Side-chain substitutions in a minibinder against a Salix reverse transcriptase zinc-binding domain-containing protein

The binder covers a largely helical surface of a reverse transcriptase zinc-binding domain-containing protein from Salix (willow), where aromatic and aliphatic side chains are bordered by charged ones. All structures here are models, and every effect on binding comes from computation rather than experiment.

Target, possibly one domain of the full protein: MDRLHGLPHQQCVLCNDQMENHNHLFFSCPFSATIWQELAGRAHLPWPSVPWVQAWGWVVERCSSTNVATQRLVGLVLAAAIYHIWQERNKRIHDHHFSSVERTRETIMFSIRTKLATLDMGDDLPASLLQAWDIQ

Starting binder, 92 residues: DDDEYDEYDEEDYDDLISMDFEPFEALFKRLSSRNSEKAKKIAKEVNEVFAERRKELFADYDENGTLDPDDIIDYFMRMFLTEAKAVKELKQ

Co-folded model of the target and the binder:
Amino acid sequence: MDRLHGLPHQQCVLCNDQMENHNHLFFSCPFSATIWQELAGRAHLPWPSVPWVQAWGWVVERCSSTNVATQRLVGLVLAAAIYHIWQERNKRIHDHHFSSVERTRETIMFSIRTKLATLDMGDDLPASLLQAWDIQ
Amino acid sequence: DDDEYDEYDEEDYDDLISMDFEPFEALFKRLSSRNSEKAKKIAKEVNEVFAERRKELFADYDENGTLDPDDIIDYFMRMFLTEAKAVKELKQ
């Protein structure tokens, strides 16, 4: 019953308005879109002007010309957001535990900063990105 | 920390890990159709990396009965980097 594979008849627990599928859950849902706006701003990544279903590929294409450290930061931002949005969805379904979009964003930020510290990327990131993520 | 399994069972992790983003699929299709010889070779290489990474992650899940959040985040981050490298190579 609690199968979570984007089945067509399950309502999205993040917005309680639209049916769940992966595209809605991760990108077009108002909950998730709010998170992406903040993260894209901090990554100095203009938010894609393409249909949302192309957004990942759009970001990949735009980042392909940047240095590897910037690519790792952007990839980490995408990965952490996807994981924690999925976890918030699961917590609402299985634990009936509801974190705000602001709390979820803070969790994502903490995850990214912690991961960046372990990846030792600071020497290769542009100074403006180091400031945006408070990396020393 | 206490709810490391029963609420987030094997099928939830399988759905997340095996998720085939429409962006990934659209990117491969674009690469294949625009520069047939080079794009086909690159797309094949990327698909092999995806398959290998997914297999490795599922093997770790089968061994431990759960996945570390860091491993899941690393999986997606590495896939992004693989695609970014592939796009850069196609443009050269």
């Amino acid at each position: 019953m609690d199968r979570l594979h984007g089945l067509p008849h399950q309502q999205c627990v993040l917005c309680n308005d639209q049916m769940e599928n992966h595209n809605h859950l991760f990108f077009s849902c108002p909950f998730s879109a709010t998170i992406w706006q903040e993260l894209a701003g901090r990554a100095h990544l203009p938010w894609p002007s393409v249909p949302w279903v192309q957004a990942w590929g759009w970001v990949v294409e735009r980042c392909s010309s940047t240095n590897v450290a910037t690519q790792r930061l952007v990839g980490l931002v995408l990965a952490a957001a996807i994981y924690h949005i999925w976890q918030e969805r699961n917590k609402r379904i299985h634990d009936h535990h509801f974190s705000s979009v602001e709390r979820t964003r803070e969790t994502i930020m903490f995850s990214i900063r912690t991961k960046l510290a372990t990846l030792d990327m600071g020497d290769d990131l542009p100074a403006s990105l180091l400031q945006a993520w408070d990396i020393q | 920390d206490d709810d490391e399994y029963d609420e987030y069972d094997e099928e939830d992790y399988d759905d997340l890990i095996s998720m085939d983003f429409e962006p990934f699929e659209a990117l491969f299709k674009r690469l294949s159709s625009r520069n047939s010889e080079k794009a086909k070779k690159i797309a094949k290489e990327v698909n092999e990396v995806f398959a290998e990474r997914r297999k490795e992650l599922f093997a770790d899940y089968d061994e431990n009965g759960t996945l570390d959040p860091d491993d899941i985040i690393d999986y997606f981050m590495r896939m992004f980097l693989t695609e970014a490298k592939a796009v850069k190579e196609l443009k050269q």

The binder's fourth helix lies along the target from Tyr83 to Val60, while its first helix and the following loop meet target Phe26 and Trp86. Each candidate carries substitutions in the binder and is compared with the working design, the best so far, initially the starting binder.

The first candidate changes proline 69 to lysine and alanine 84 to leucine. The proline rests on target Tyr83, and the alanine grazes target Val60, Ser64 and Gln71. The pair is predicted to diminish binding. Lysine keeps the tyrosine contact and leucine packs against the alanine's neighbours plus target Cys63, but binder Phe80 loses target Gln71. Crowding or loss of the rigid proline could be responsible.

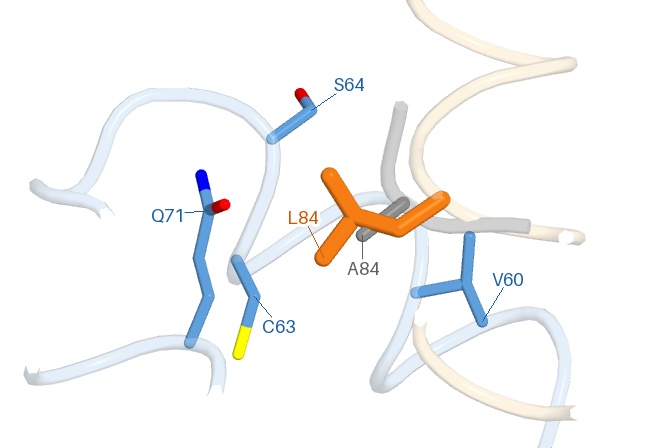
Alanine 84 to leucine near target Val60, Cys63, Ser64 and Gln71, with the old side chain gray, the new one orange and target residues blue. These views use one predicted model apiece and draw its polar contacts as dashes; the text goes by what most predictions agree on, which may be fewer bonds.

Aspartate 3 to methionine, glutamate 83 to aspartate and lysine 91 to isoleucine come together. The glutamate hydrogen-bonds to target Trp56 and lies against Val60, the lysine brushes target Glu61 and Ser64, and position 3 has no stable partner. Predicted affinity falls sharply, and the binder cannot be placed reliably. Aspartate may be too short to reach the tryptophan, though the cause is unresolved.

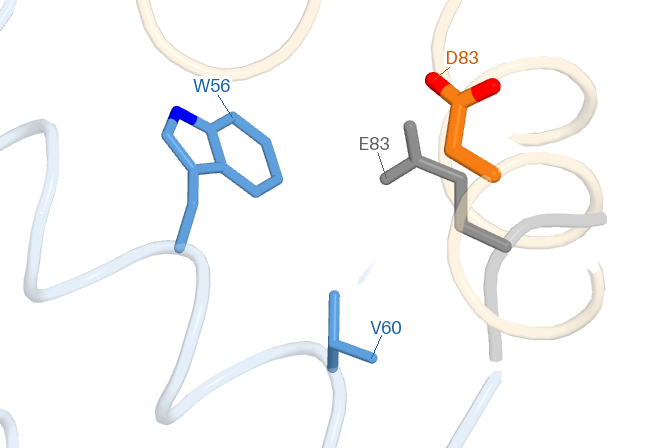
Glutamate 83 to aspartate, with target Trp56 and Val60.

Another candidate takes glutamate 22 to asparagine, at a loop position just reaching target Val53, and isoleucine 73 to alanine, where the fourth helix meets target Ala80 and Tyr83. The modelled interaction gets much weaker. The binder shifts, asparagine finds no partner, and alanine only skims target Leu76, Ala79 and Lys115. A methyl group probably cannot replace the isoleucine's hydrophobic bulk.

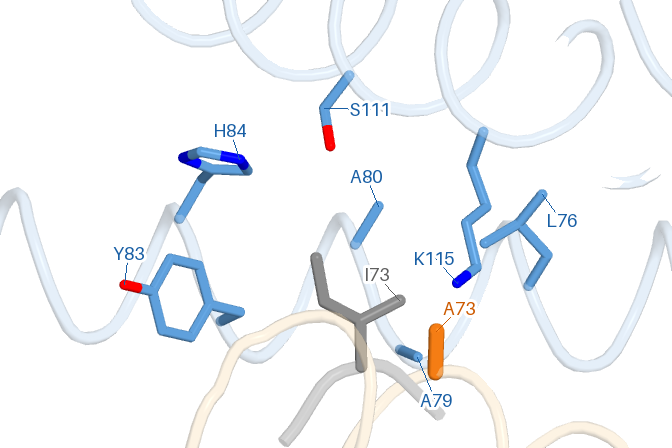
Isoleucine 73 to alanine, with target Leu76, Ala79, Ala80, Tyr83 and Lys115.

Glutamate 7 to leucine alters a residue without lasting contacts, while glutamate 83 to methionine replaces the partner of target Trp56 and Val60. The combination is predicted to be neutral and is not kept. Leucine grazes target His94 and Asp95, and methionine packs against both of the glutamate's partners. A long, flexible side chain can apparently compensate for the lost hydrogen bond.

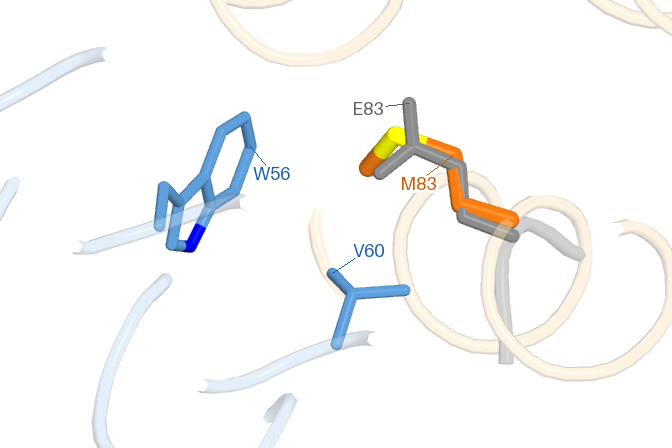
Glutamate 83 to methionine, with target Trp56 and Val60.

Glutamate 11 to aspartate and glutamate 22 to lysine affect marginal contacts with target His5 and Val53, respectively. With them comes leucine 16 to isoleucine, where the first helix sits on target Phe26 and Trp86. This candidate is a poorer predicted binder. The binder moves, and no new side chain holds a contact. Isoleucine, branching nearer the backbone, may fit the aromatic pair less well.

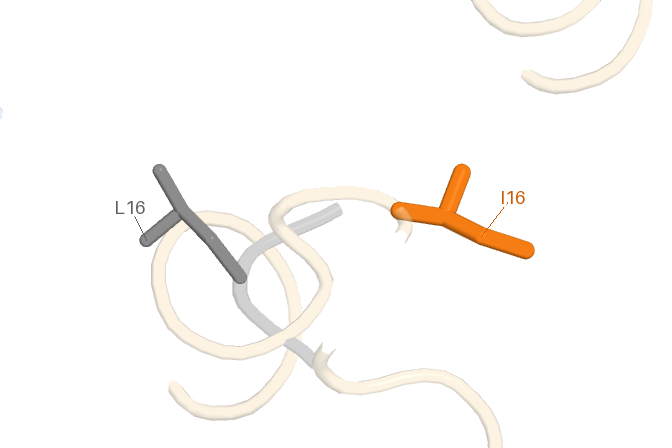
Leucine 16 to isoleucine, with the old binder overlaid on the new pose and no target residue near enough to draw.

In the loop, methionine 19 to leucine is paired with phenylalanine 21 to tyrosine. The methionine touches target His22 and Phe26, and the phenylalanine target Phe27 and Ile82. The change is predicted to be strongly deleterious. In a shifted pose, leucine reaches target Phe26 and Trp86, but tyrosine disengages and binder Leu16 loses both aromatic partners. The added hydroxyl may suit this nonpolar site poorly.

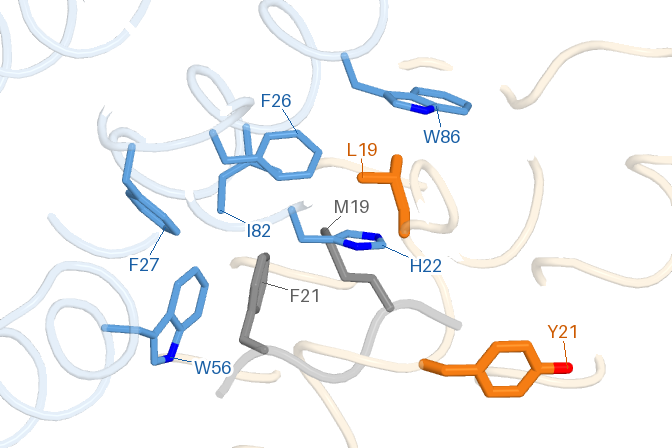
Methionine 19 to leucine and phenylalanine 21 to tyrosine, with target His22, Phe26, Phe27, Ile82 and Trp86.

Threonine 82 to aspartate, at a position without steady contacts, accompanies alanine 84 to valine, at the edge of target Val60, Ser64 and Gln71. Predicted affinity is essentially unchanged, so the working design stays. Aspartate remains unengaged, while valine packs against the same four residues that leucine did. Filling this space seems to offer little.

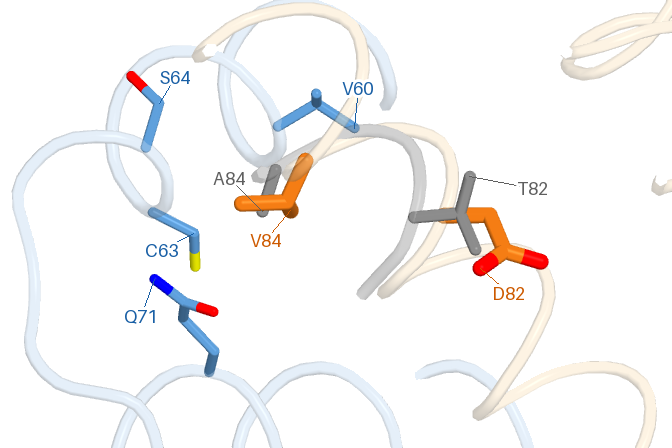
Alanine 84 to valine and threonine 82 to aspartate, with target Val60, Cys63, Ser64 and Gln71.

Isoleucine 73 to leucine and phenylalanine 80 to leucine both lie on the fourth helix. The isoleucine contacts target Ala80 and Tyr83, and the phenylalanine occupies a pocket of target Trp56, Val59, Val60, Cys63, Gln71, Val74, Gly75 and Leu78. Together they are predicted to diminish binding greatly. Binder Leu73 touches only target Ala79, and Leu80 only target Val74 and Gly75. An underfilled pocket is a likely cause, although position 73 may contribute.

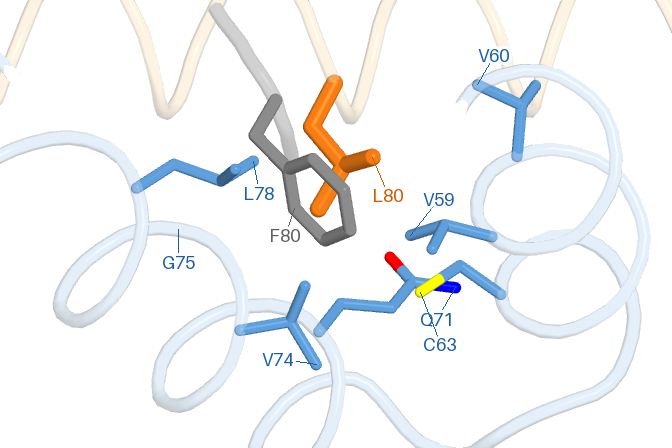
Phenylalanine 80 to leucine, with target Val59, Val60, Cys63, Gln71, Val74, Gly75 and Leu78.

Methionine 19 to phenylalanine replaces the contact with target His22 and Phe26, and lysine 91 to histidine a slight one with target Glu61 and Ser64. The modelled interaction gets weaker. Histidine makes no steady contact. The new ring lies against target Phe26, Ile82 and Trp86 as the binder shifts and its Leu16 leaves that patch, suggesting that the two compete for space.

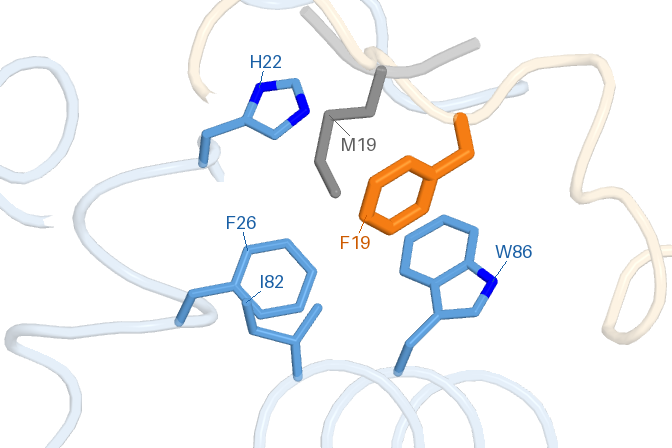
Methionine 19 to phenylalanine, with target His22, Phe26, Ile82 and Trp86.

A further candidate combines glutamate 7 to arginine, leucine 16 to tryptophan and aspartate 74 to proline. The glutamate is unengaged, the leucine rests on target Phe26 and Trp86, and the aspartate forms a salt bridge with target Lys115. Predicted affinity falls steeply, with no dependable binding pose. Proline removes the charge and may distort the helix, while tryptophan may be too bulky.

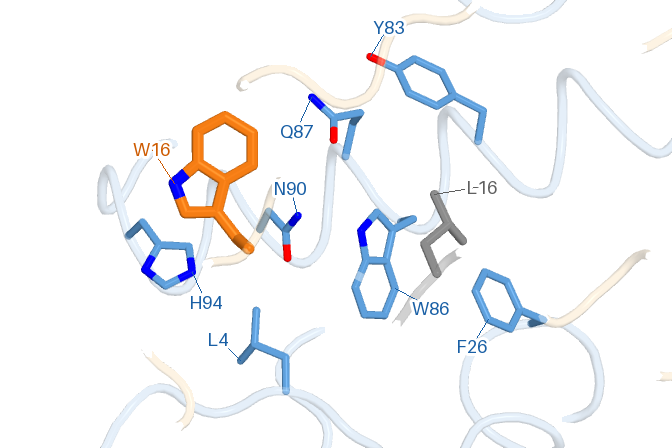
Leucine 16 to tryptophan, laid onto the earlier design's pose, with target Leu4, Phe26, Tyr83, Trp86 and Gln87.

Methionine 19 to isoleucine, glutamate 22 to aspartate and leucine 81 to glutamate are tested jointly. The old residues contact, in order, target His22 and Phe26, Val53 (faintly), and Gln71 and Arg72. The set is predicted to be deleterious. The new glutamate pairs with target Arg72, but the binder shifts, bringing isoleucine to target Glu20 and aspartate to target Trp86. Binder Leu16 loses its aromatic partners, which may outweigh the new salt bridge.

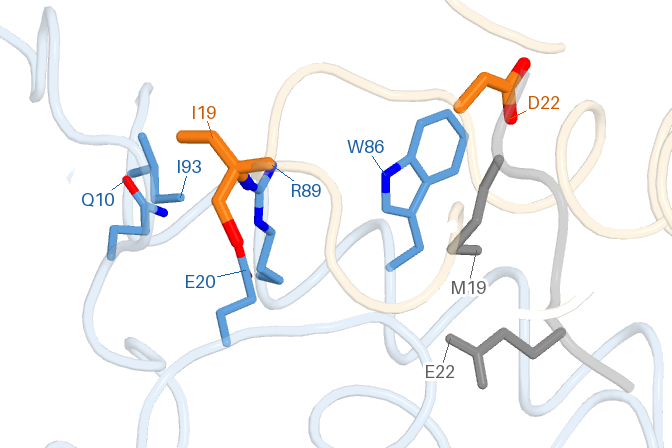
Methionine 19 to isoleucine and glutamate 22 to aspartate near target Glu20 and Trp86, with the old binder overlaid on the new pose.

Leucine 16 to tyrosine, against target Phe26 and Trp86, is joined by glutamate 83 to alanine, against target Trp56 and Val60. The result is a poorer predicted binder. Tyrosine keeps the leucine's partners, adds target Ile82 and Tyr83, and hydrogen-bonds to the latter's backbone. Alanine retains only the valine, and losing the tryptophan contact may cost more than the tyrosine adds.

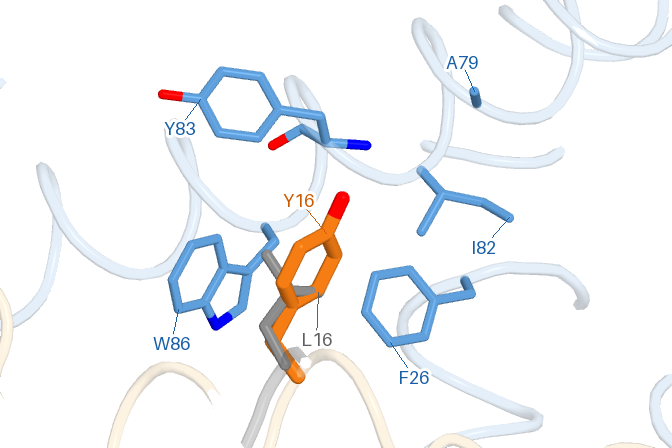
Leucine 16 to tyrosine, with target Phe26, Ala79, Ile82, Tyr83 and Trp86.

Serine 18 to aspartate, methionine 19 to valine and phenylalanine 24 to glutamine lie in and just beyond the loop. Only the methionine has steady partners, target His22 and Phe26. The three are predicted to boost binding, and this becomes the working design. Valine keeps target Phe26, aspartate approaches target Arg3 and His22, and glutamine stays unengaged. Binder Glu22 gains a backbone hydrogen bond with target Val53, and binder Asp70 a salt bridge with target Lys115, although binder Leu16 loses target Phe26. The loop may settle better, but no single substitution can be credited.

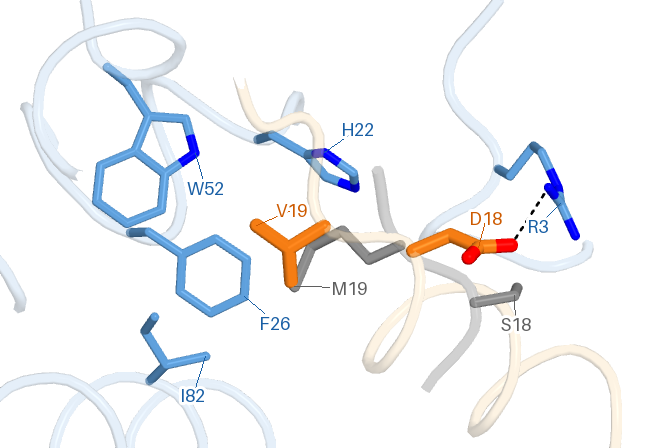
Methionine 19 to valine and serine 18 to aspartate, with target Arg3, His22, Phe26, Trp52 and Ile82.

Isoleucine 17 to leucine alters a residue without a stable partner, and leucine 27 to tyrosine one on the second helix that now lies against target Gly57. Predicted affinity rises, and both join the working design. Leucine stays unengaged, while tyrosine packs on the glycine and hydrogen-bonds to its backbone, which the absence of a side chain leaves accessible. The binder also shifts: its Tyr8 gains a hydrogen bond to target Asn90, its Glu11 reaches target Arg3, and its Phe21 leaves target Ile82. The benefit may therefore be distributed.

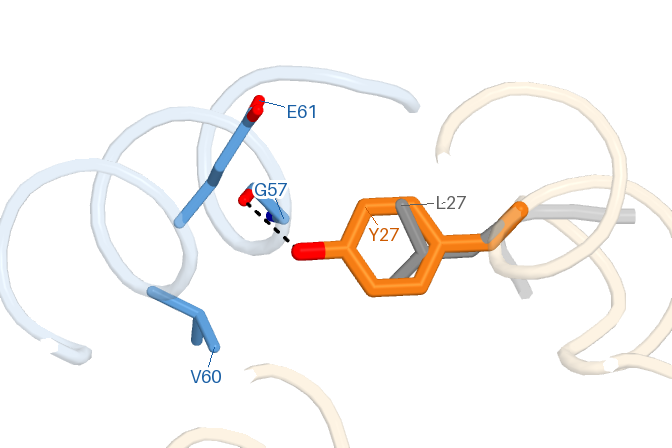
Leucine 27 to tyrosine, with target Gly57, Val60 and Glu61.

Aspartate 6 to alanine, phenylalanine 21 to methionine and leucine 81 to asparagine follow. The aspartate is unengaged, the phenylalanine now only brushes target Trp52 and Val53, and the leucine packs against target Gln71 and Arg72. The modelled interaction gets far weaker, and no reliable pose emerges. Asparagine may cover those long side chains poorly, or the phenylalanine may help shape the loop.

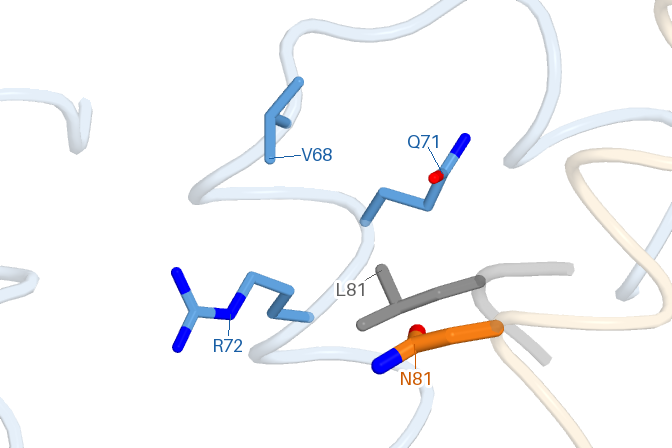
Leucine 81 to asparagine, with target Val68, Gln71 and Arg72.

Aspartate 74 to alanine replaces a salt-bridge partner of target Lys115, and lysine 88 to leucine a residue grazing target Ser64. The pair is predicted to diminish binding. Leucine still only grazes the serine, whereas alanine makes no contact. The missing charge pair is a plausible reason, though binder Glu11 also loses its salt bridge with target Arg3.

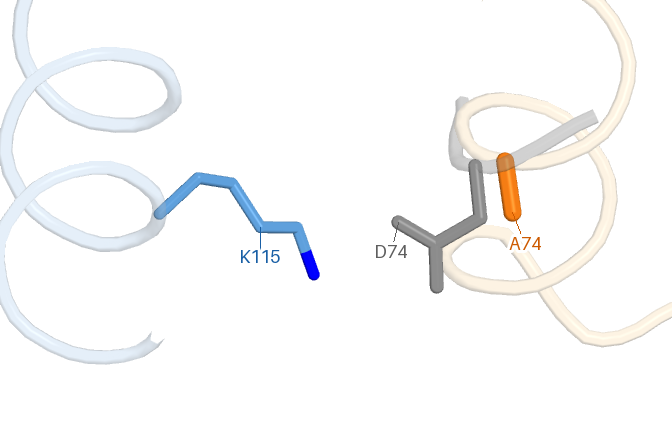
Aspartate 74 to alanine, with target Lys115.

Tyrosine 13 to isoleucine, aspartate 18 to tyrosine and phenylalanine 21 to tyrosine come as a set. The original tyrosine rests on target Trp86, the aspartate skims target His5 and His22, and the phenylalanine skims target Trp52 and Val53. This is a much poorer predicted binder. Isoleucine keeps its partner, binder Tyr18 has none, and binder Tyr21 meets target Trp56. Binder Val19 loses target Trp52, hinting at a disturbed loop, but the contacts do not explain so large a loss.

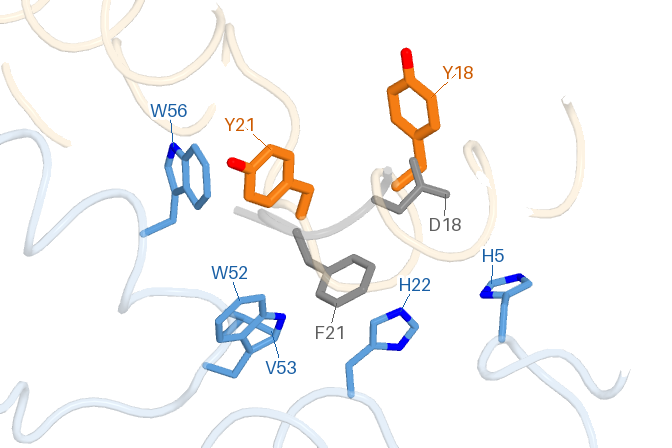
Phenylalanine 21 to tyrosine and aspartate 18 to tyrosine, with target His5, His22, Trp52, Val53 and Trp56.

Glutamate 4 to serine, at an unengaged position, is combined with glutamate 83 to tyrosine, at the contact with target Trp56 and Val60. Predicted affinity falls. Serine finds no partner, and tyrosine packs against both residues without the hydrogen bond. Its rigid ring may adapt less well than methionine, but binder Glu11 and Asp15 also lose target Arg3, so the cause is uncertain.

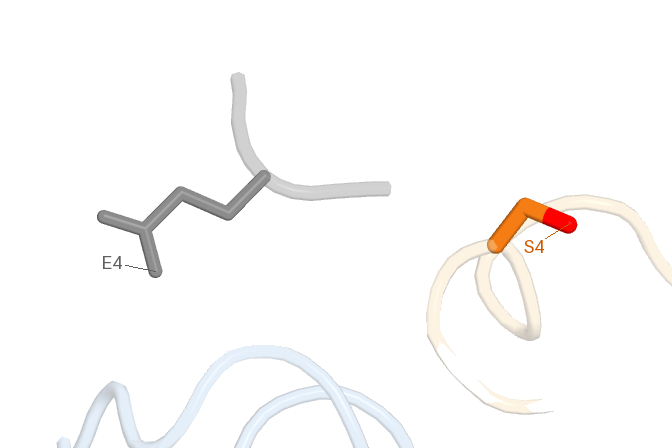
Glutamate 4 to serine, with the old binder overlaid on the new pose and no target residue near enough to draw.

Glutamate 22 to glutamine changes a light contact with target Val53 and Gln54, and phenylalanine 80 to tyrosine the occupant of the pocket between target Trp56 and Leu78. The combination is predicted to be severely deleterious. The binder adopts a different pose, with glutamine near target Glu106 and tyrosine beside target Tyr83, hydrogen-bonded to target His84 and Ser111. The largely nonpolar pocket probably cannot accommodate a hydroxyl.

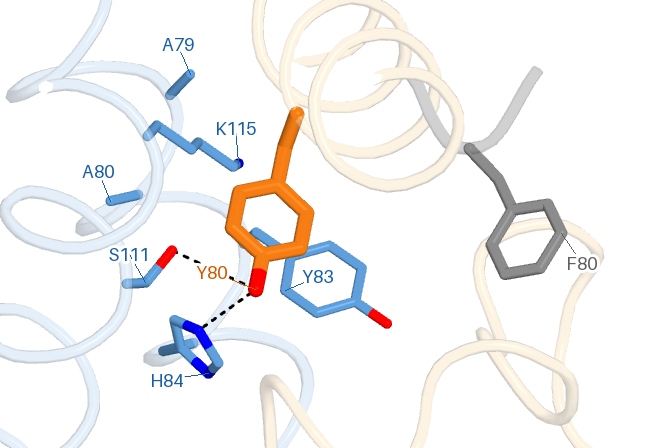
Phenylalanine 80 to tyrosine near target Tyr83, His84, Ser111 and Lys115, with the old binder overlaid on the new pose.

The best design overall carries isoleucine 17 to leucine, serine 18 to aspartate, methionine 19 to valine, phenylalanine 24 to glutamine and leucine 27 to tyrosine. It is a better predicted binder than the start, with a confidently modelled interface.

Final binder: DDDEYDEYDEEDYDDLLDVDFEPQEAYFKRLSSRNSEKAKKIAKEVNEVFAERRKELFADYDENGTLDPDDIIDYFMRMFLTEAKAVKELKQ

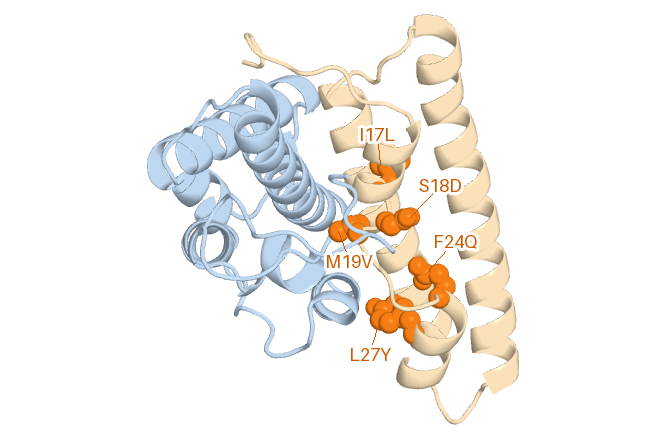
The final complex, with the target pale blue, the binder pale orange and side chains that differ from the start as orange spheres.

Because substitutions were always grouped, preferences at single positions are inferences. The predictions favor an interface carried by the binder's fourth helix, with phenylalanine at 80 in the pocket beside target Trp56, isoleucine at 73 against target Ala80 and Tyr83, and leucine at 81 against target Gln71 and Arg72. They favor acids at binder positions 70 and 74 for target Lys115, and a long, flexible glutamate or methionine at 83. Elsewhere on the binder they favor leucine at 16 against target Trp86, valine at 19, phenylalanine at 21, tyrosine at 27 toward the backbone of target Gly57, and first-helix acids near target Arg3. They argue against shrinking binder positions 73, 80 or 83, adding a hydroxyl at 21 or 80, and placing proline within the fourth helix, and they show no gain from extra bulk at 16 or 84.